# Mutating a nanobody against ParB

The target is the alphaproteobacterial chromosome partitioning protein ParB, possibly a single domain: MARNEPVQIHEISVDEIYVPAPRRKTLKDAKVEELAEDILENGQLRPIQVRLGKDRYVLIEGYHRLQACMSLGEKIIEAYIVQAKKF

The starting nanobody: QVKLEESGGGLVQAGRSLRLSCAASEHLDEFYNMGWFRQAPGKERESVAVIDLIDDDTSYADSVKGRFTISRDNAKKTLYLQMNSLKPEDTAVYYCAALLILNLDEISWGQGTQVTVSS

In silico complex, binder last:
Amino acid sequence: MARNEPVQIHEISVDEIYVPAPRRKTLKDAKVEELAEDILENGQLRPIQVRLGKDRYVLIEGYHRLQACMSLGEKIIEAYIVQAKKF
Amino acid sequence: QVKLEESGGGLVQAGRSLRLSCAASEHLDEFYNMGWFRQAPGKERESVAVIDLIDDDTSYADSVKGRFTISRDNAKKTLYLQMNSLKPEDTAVYYCAALLILNLDEISWGQGTQVTVSS
């Protein structure tokens, strides 16, 4: 729902992010390579979105950006921590 | 396209129990959330019970806490709602709902199953 809370960017470990299996099946290597080149030239321009889970973060959006950062050897990534969508 | 099919509704006396089933066309690991909603005549559809399938975290409307239990069986691709101590106020069409991990903008709905609780 519409809340006026500030959105804060967090730096989180890529090792703490769970990617659900259906999302992992969407991986496109060419897109990862394109994003990795863009990150090398321009930096990470958009944080990914995660939510807090039980023992880790759960990826909501930005799978290819996550994979691109990991392919470049980055151990941390910028993320928004969002509320899980509920009905 | 995801299909959800509810069953288990019917006419039941107050104080008795029913178990609703929702058979999904996809394995339940494809969904982020599933839940049960209900709509009584002249009222808006309301949330009854929801489960986060990533973490198995459940939530219930205050009016059903302690009486209703949401659960699932992954092998059968089925979501359940155990409804105990039924009251006339529980009379409604009950709908299964699901949210796909790959399409968080669209809720899938079943056709609904009627539950009628007589006093």

The site combines the target's helical P22, R23 and T26, strand residues R51 and V58, and loops bearing K54, R56 and K85 to F87. Numbering is sequential along each chain, not by antibody convention.

Nothing here was made or tested; all structures and binding effects are computed. Each candidate is compared with the template, the best design so far.

## D52Q

D52 in CDR2 forms a salt bridge with target R51. With D52Q, does the binder hold on any differently?

Yes, it is predicted to hold less well. No reliable pose emerges, but neutral glutamine presumably cannot replace the charge pairing.

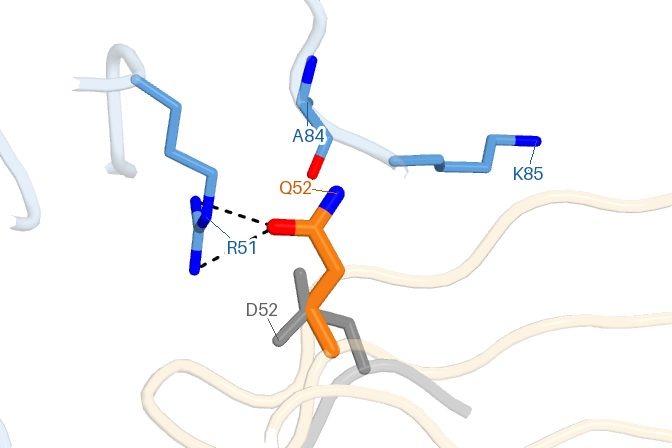
D52Q near target R51, A84 and K85, with the old side chain gray, the new one orange and target residues blue. Dashes in these pictures mark polar contacts in a single prediction; the description keeps to bonds found in a majority of the models.

## D55N and I107P

D55 in CDR2 pairs with target R51 and R56; I107 in CDR3 rests against target F87. Should we expect D55N with I107P to improve binding?

No, expect a decline. The pose is uncertain, and either the lost charge or proline's backbone constraint could be responsible.

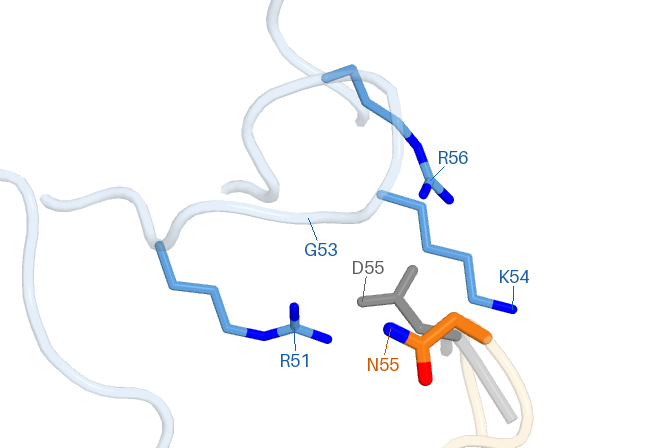
D55N, overlaid on the template's pose, near target R51, K54 and R56.

## I54G

I54 in CDR2 leans on target V58. Is I54G likely to hurt the interaction?

Yes, it is predicted to hurt. The model finds no convincing placement; glycine probably gives up hydrophobic contact and loosens the loop.

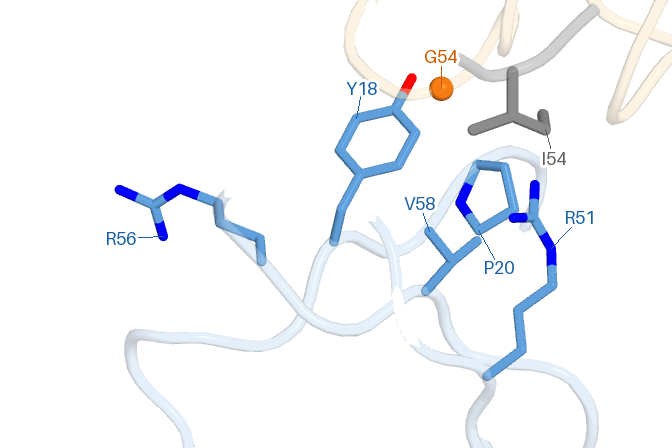
I54G near target Y18, P20 and V58.

## D57W

D57 in CDR2 has no lasting target contact. Say we engineer in D57W: gain, loss or no real change?

A predicted gain, and this becomes the template. W57 lies against target K54, plausibly because its broad ring suits lysine's hydrocarbon stem. The gain comes despite binder L99 losing contact with target K85, and binder L104 losing its backbone hydrogen bond there.

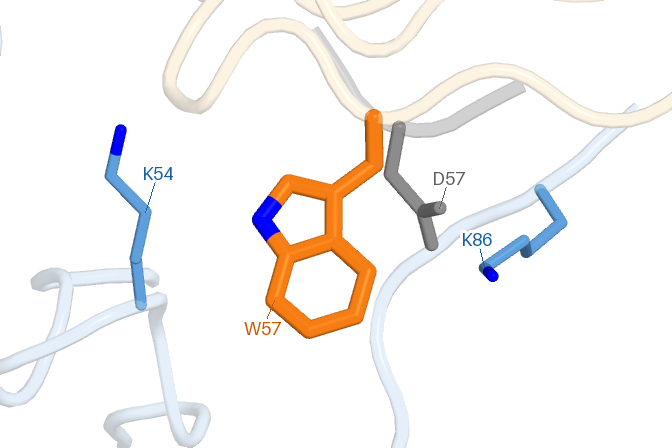
D57W near target K54 and K86.

## L102F and L104F

In CDR3, L102 touches target P22, R23 and T26, while L104 touches target K85. Does swapping in L102F and L104F change the hold?

Yes, the predicted hold is far weaker. No dependable pose results; either ring might crowd a space that fits leucine.

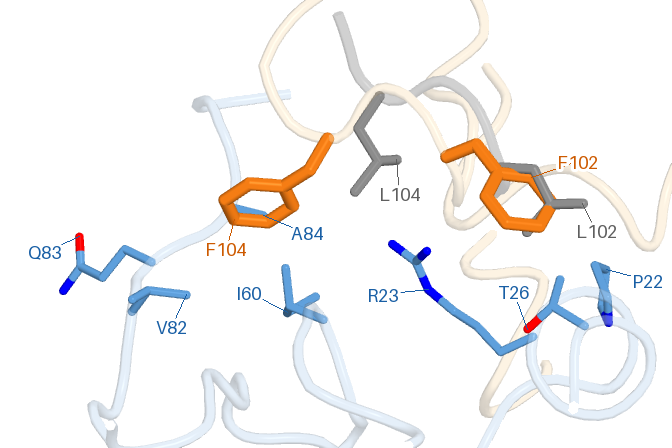
L102F and L104F near target P22, R23, T26 and A84.

## D52Y and I107L

D52 pairs with target R51, and I107 contacts target F87. If we introduce D52Y and I107L, should the binder improve?

No, expect a steep decline, with no settled pose. Tyrosine removes the charge, as glutamine did, though I107L may also contribute.

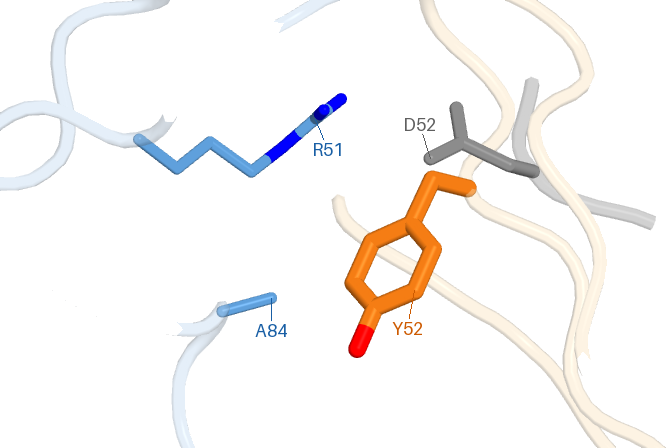
D52Y near target R51 and A84.

## D55G and L102Y

D55 bridges target R51 and R56 and hydrogen-bonds to the backbone of target K54. L102 meets the target's helix. Would D55G with L102Y hurt?

Yes, badly, the model predicts. Without a trustworthy pose, the missing carboxylate and the added ring are both suspects.

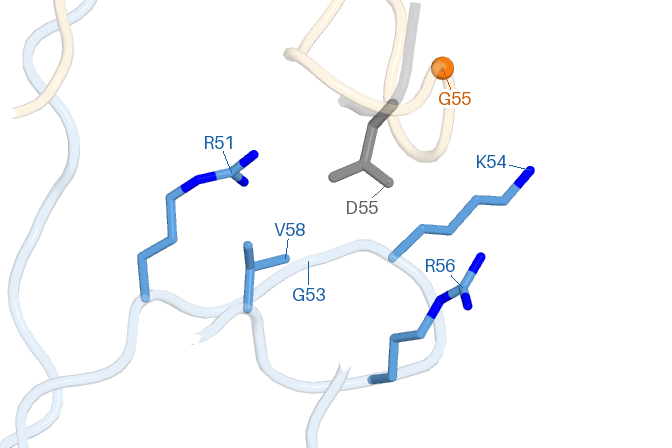
D55G near target R51, K54 and R56.

## L99F

L99 in CDR3 sits against target F87. Say we make L99F: gain, loss or no change?

A large predicted loss. The binder cannot be placed reliably; perhaps a rigid ring fits poorly where a more flexible chain can adjust.

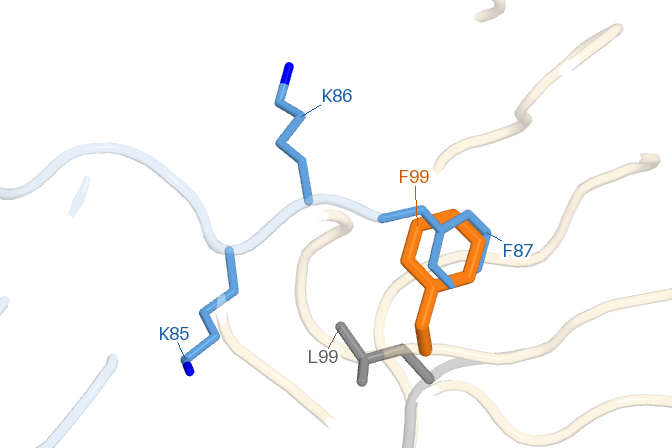
L99F, overlaid on the template's pose, near target K85, K86 and F87.

## M34N and I54W

M34 in CDR1 only grazes target F87, while I54 now contacts target Y18 and V58. With M34N and I54W, does the hold differ?

Yes, it is modelled as much weaker, and the pose is unresolved. Tryptophan may be too bulky, or asparagine may disturb position 34, which usually faces a nanobody's core.

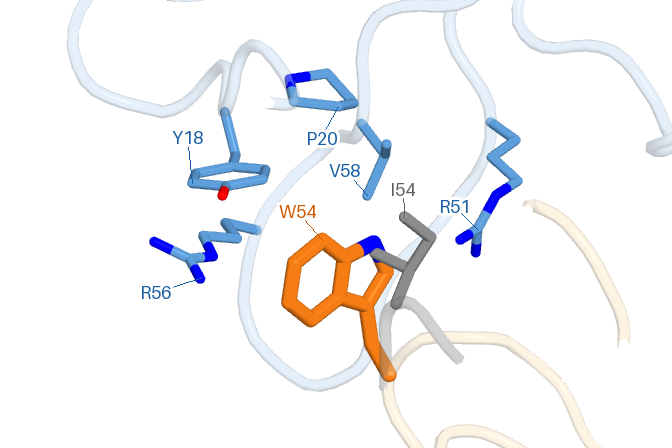
I54W near target Y18, P20 and V58.

## E30L and L104F

E30 in CDR1 touches target P22, and L104 touches target K85. Should E30L with L104F bring an improvement?

No, expect a sharp drop, with no credible pose. L104F now appears in two poor candidates, but never alone, so its role remains unproven.

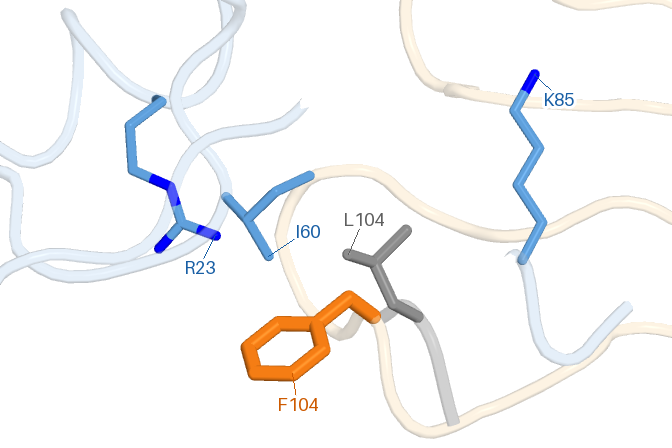
L104F near target R23, I60 and K85.

## M34I and L102D

M34 brushes target F87; L102 lies across target P22, R23 and T26. Are M34I and L102D likely to do harm?

Yes, considerable harm is predicted. The pose is uncertain. Aspartate may sacrifice nonpolar packing despite the nearby arginine, though M34I could matter too.

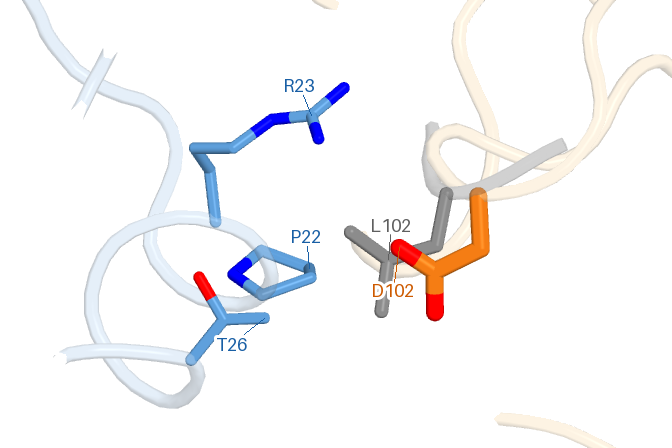
L102D, overlaid on the template's pose, near target P22, R23 and T26.

## D29W and V50L

D29 in CDR1 scarcely reaches target P22, and V50 in CDR2 contacts target F87. Say we combine D29W and V50L: gain, loss or neither?

A heavy predicted loss, with no firm placement. Both add bulk, and leucine might crowd F87, but their effects cannot be separated.

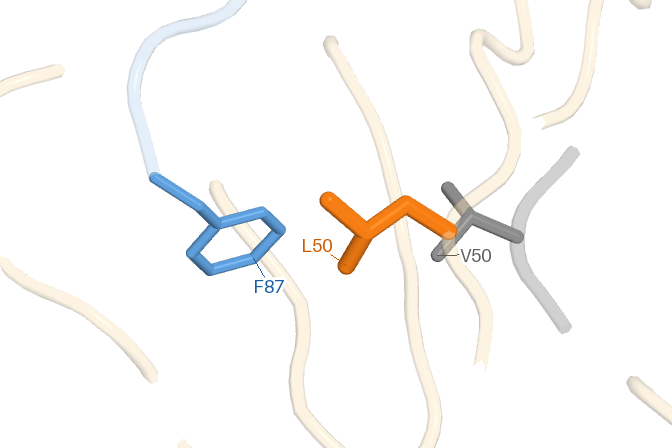
V50L beside target F87.

## D55E

D55 pairs with both target R51 and R56. Does D55E change the binder's hold?

Yes, the predicted hold is far poorer. E55 keeps the R56 bridge and the hydrogen bond to target K54's backbone but loses R51, while binder L99 regains target K85. The longer side chain apparently fits this loop poorly despite its matching charge.

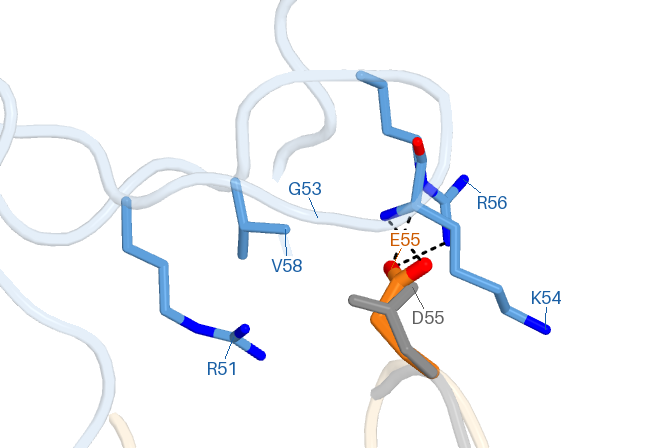
D55E near target R51, K54 and R56.

## D55E and D56G

D55 still bridges both target arginines, while its binder neighbour D56 makes no consistent contact. Should D55E with D56G improve binding?

Yes, improvement is expected, and both mutations enter the template. E55 still lacks the R51 bridge, but adds contact with target V58 and a second hydrogen bond to target K54. Binder Y32 now touches target K85 and bonds to its backbone.

Since D55E alone fares badly, D56G makes the difference here. Glycine contacts nothing steadily, so it may work by letting the loop adjust.

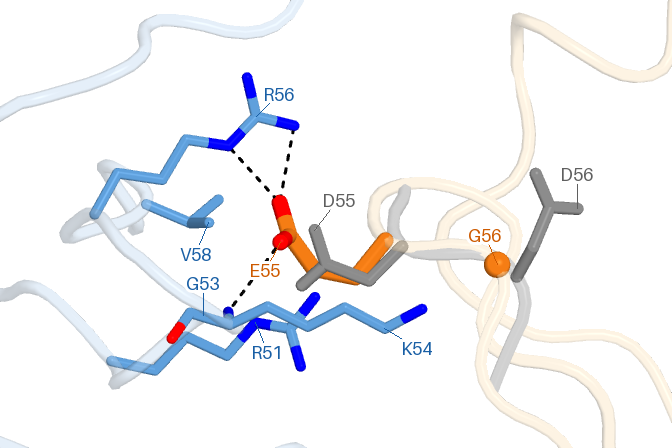
D55E and D56G near target R51, K54, R56 and V58.

## I107L

I107 rests on target F87. Is I107L by itself likely to hurt?

Yes, severely, by prediction. L107 still touches F87, but binder Y32 trades its hydrogen bonds with target R51 and K85 for one to target L59's backbone, and picks up target P20. Moving a side-chain branch may thus shift the wider interface.

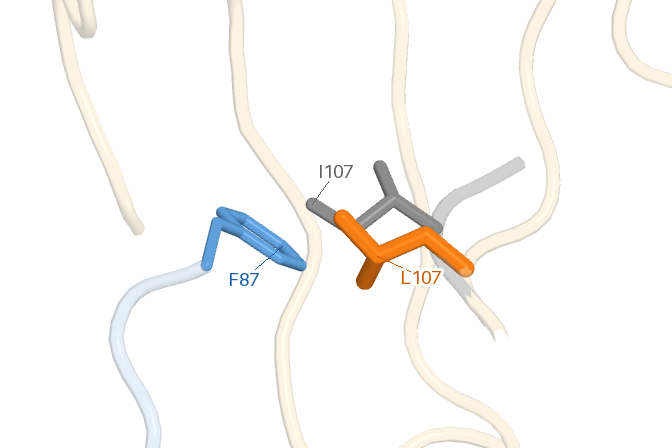
I107L beside target F87.

## E55D and L99R

E55 pairs with target R56, and L99 touches target K85 and F87. Say we engineer in E55D and L99R: gain, loss or no change?

A predicted gain, and both carry forward. D55 again bridges both arginines. R99 leaves F87, lies along K85 and hydrogen-bonds to target K86's backbone, while binder Y32 loses target I60. The added bonds may outweigh repulsion between R99 and K85, but neither mutation can claim the gain alone.

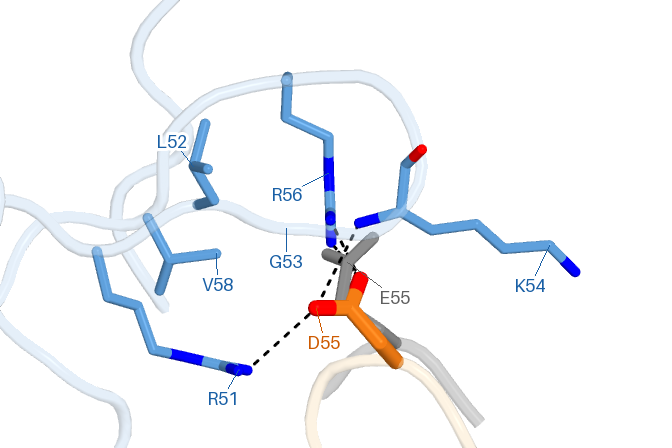
E55D near target R51, K54 and R56.

## M34W

M34 makes only marginal contact with target F87. With M34W, does the binder hold on differently?

Yes, it is predicted to hold less well, so the template stands. W34 hardly reaches F87 either, and binder L104 gains contact with target K85. These contacts do not explain the decline.

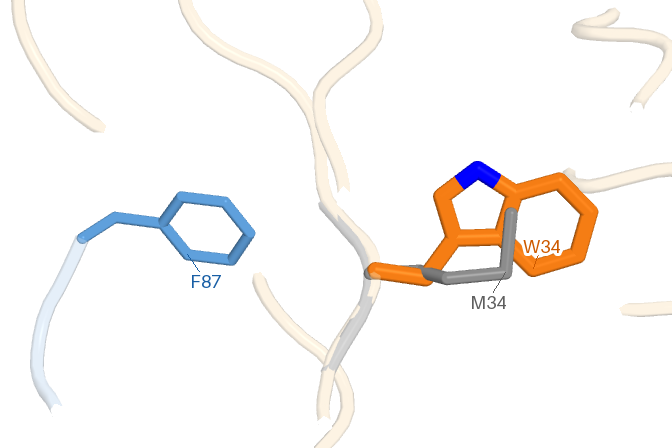
M34W near target F87.

## What this target wants

The best design carries D56G, D57W and L99R, with aspartate restored at 55. It has a confidently modelled interface and is predicted to bind far better than the start.

Its sequence: QVKLEESGGGLVQAGRSLRLSCAASEHLDEFYNMGWFRQAPGKERESVAVIDLIDGWTSYADSVKGRFTISRDNAKKTLYLQMNSLKPEDTAVYYCAARLILNLDEISWGQGTQVTVSS

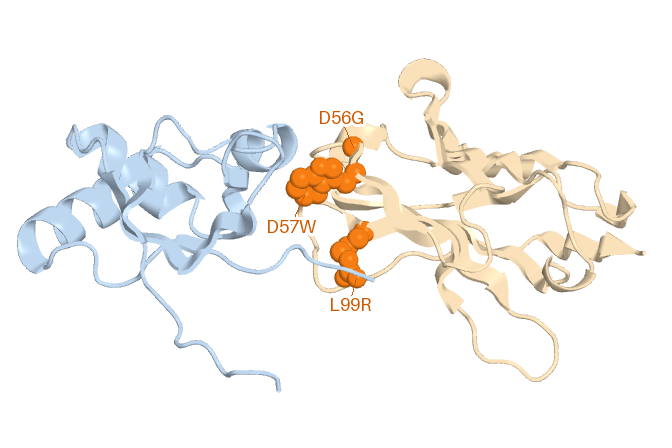
The final complex, with the target pale blue, the binder pale orange and side chains that differ from the start as orange spheres.

The predictions favor aspartates at binder positions 52 and 55, facing target R51 and R56. Around them, they favor isoleucine at 54 against target Y18, P20 and V58, flexible glycine at 56, and tryptophan at 57 against target K54.

Target F87 is held by binder N33, F37, V50, A97 and I107, a mostly nonpolar group best left intact. Binder Y32, N33 and R99 supply hydrogen bonds to the target's backbone at K85 and K86, while binder I101 and L102 give aliphatic cover to the helix around target P22.

The predictions discourage removing the charge at 52, glycine at 54, glutamate at 55 without glycine at 56, phenylalanine at 99, tryptophan at 34, and even leucine at 107. Candidates with aromatics at 102 or 104 also fare poorly, though always with a second mutation present.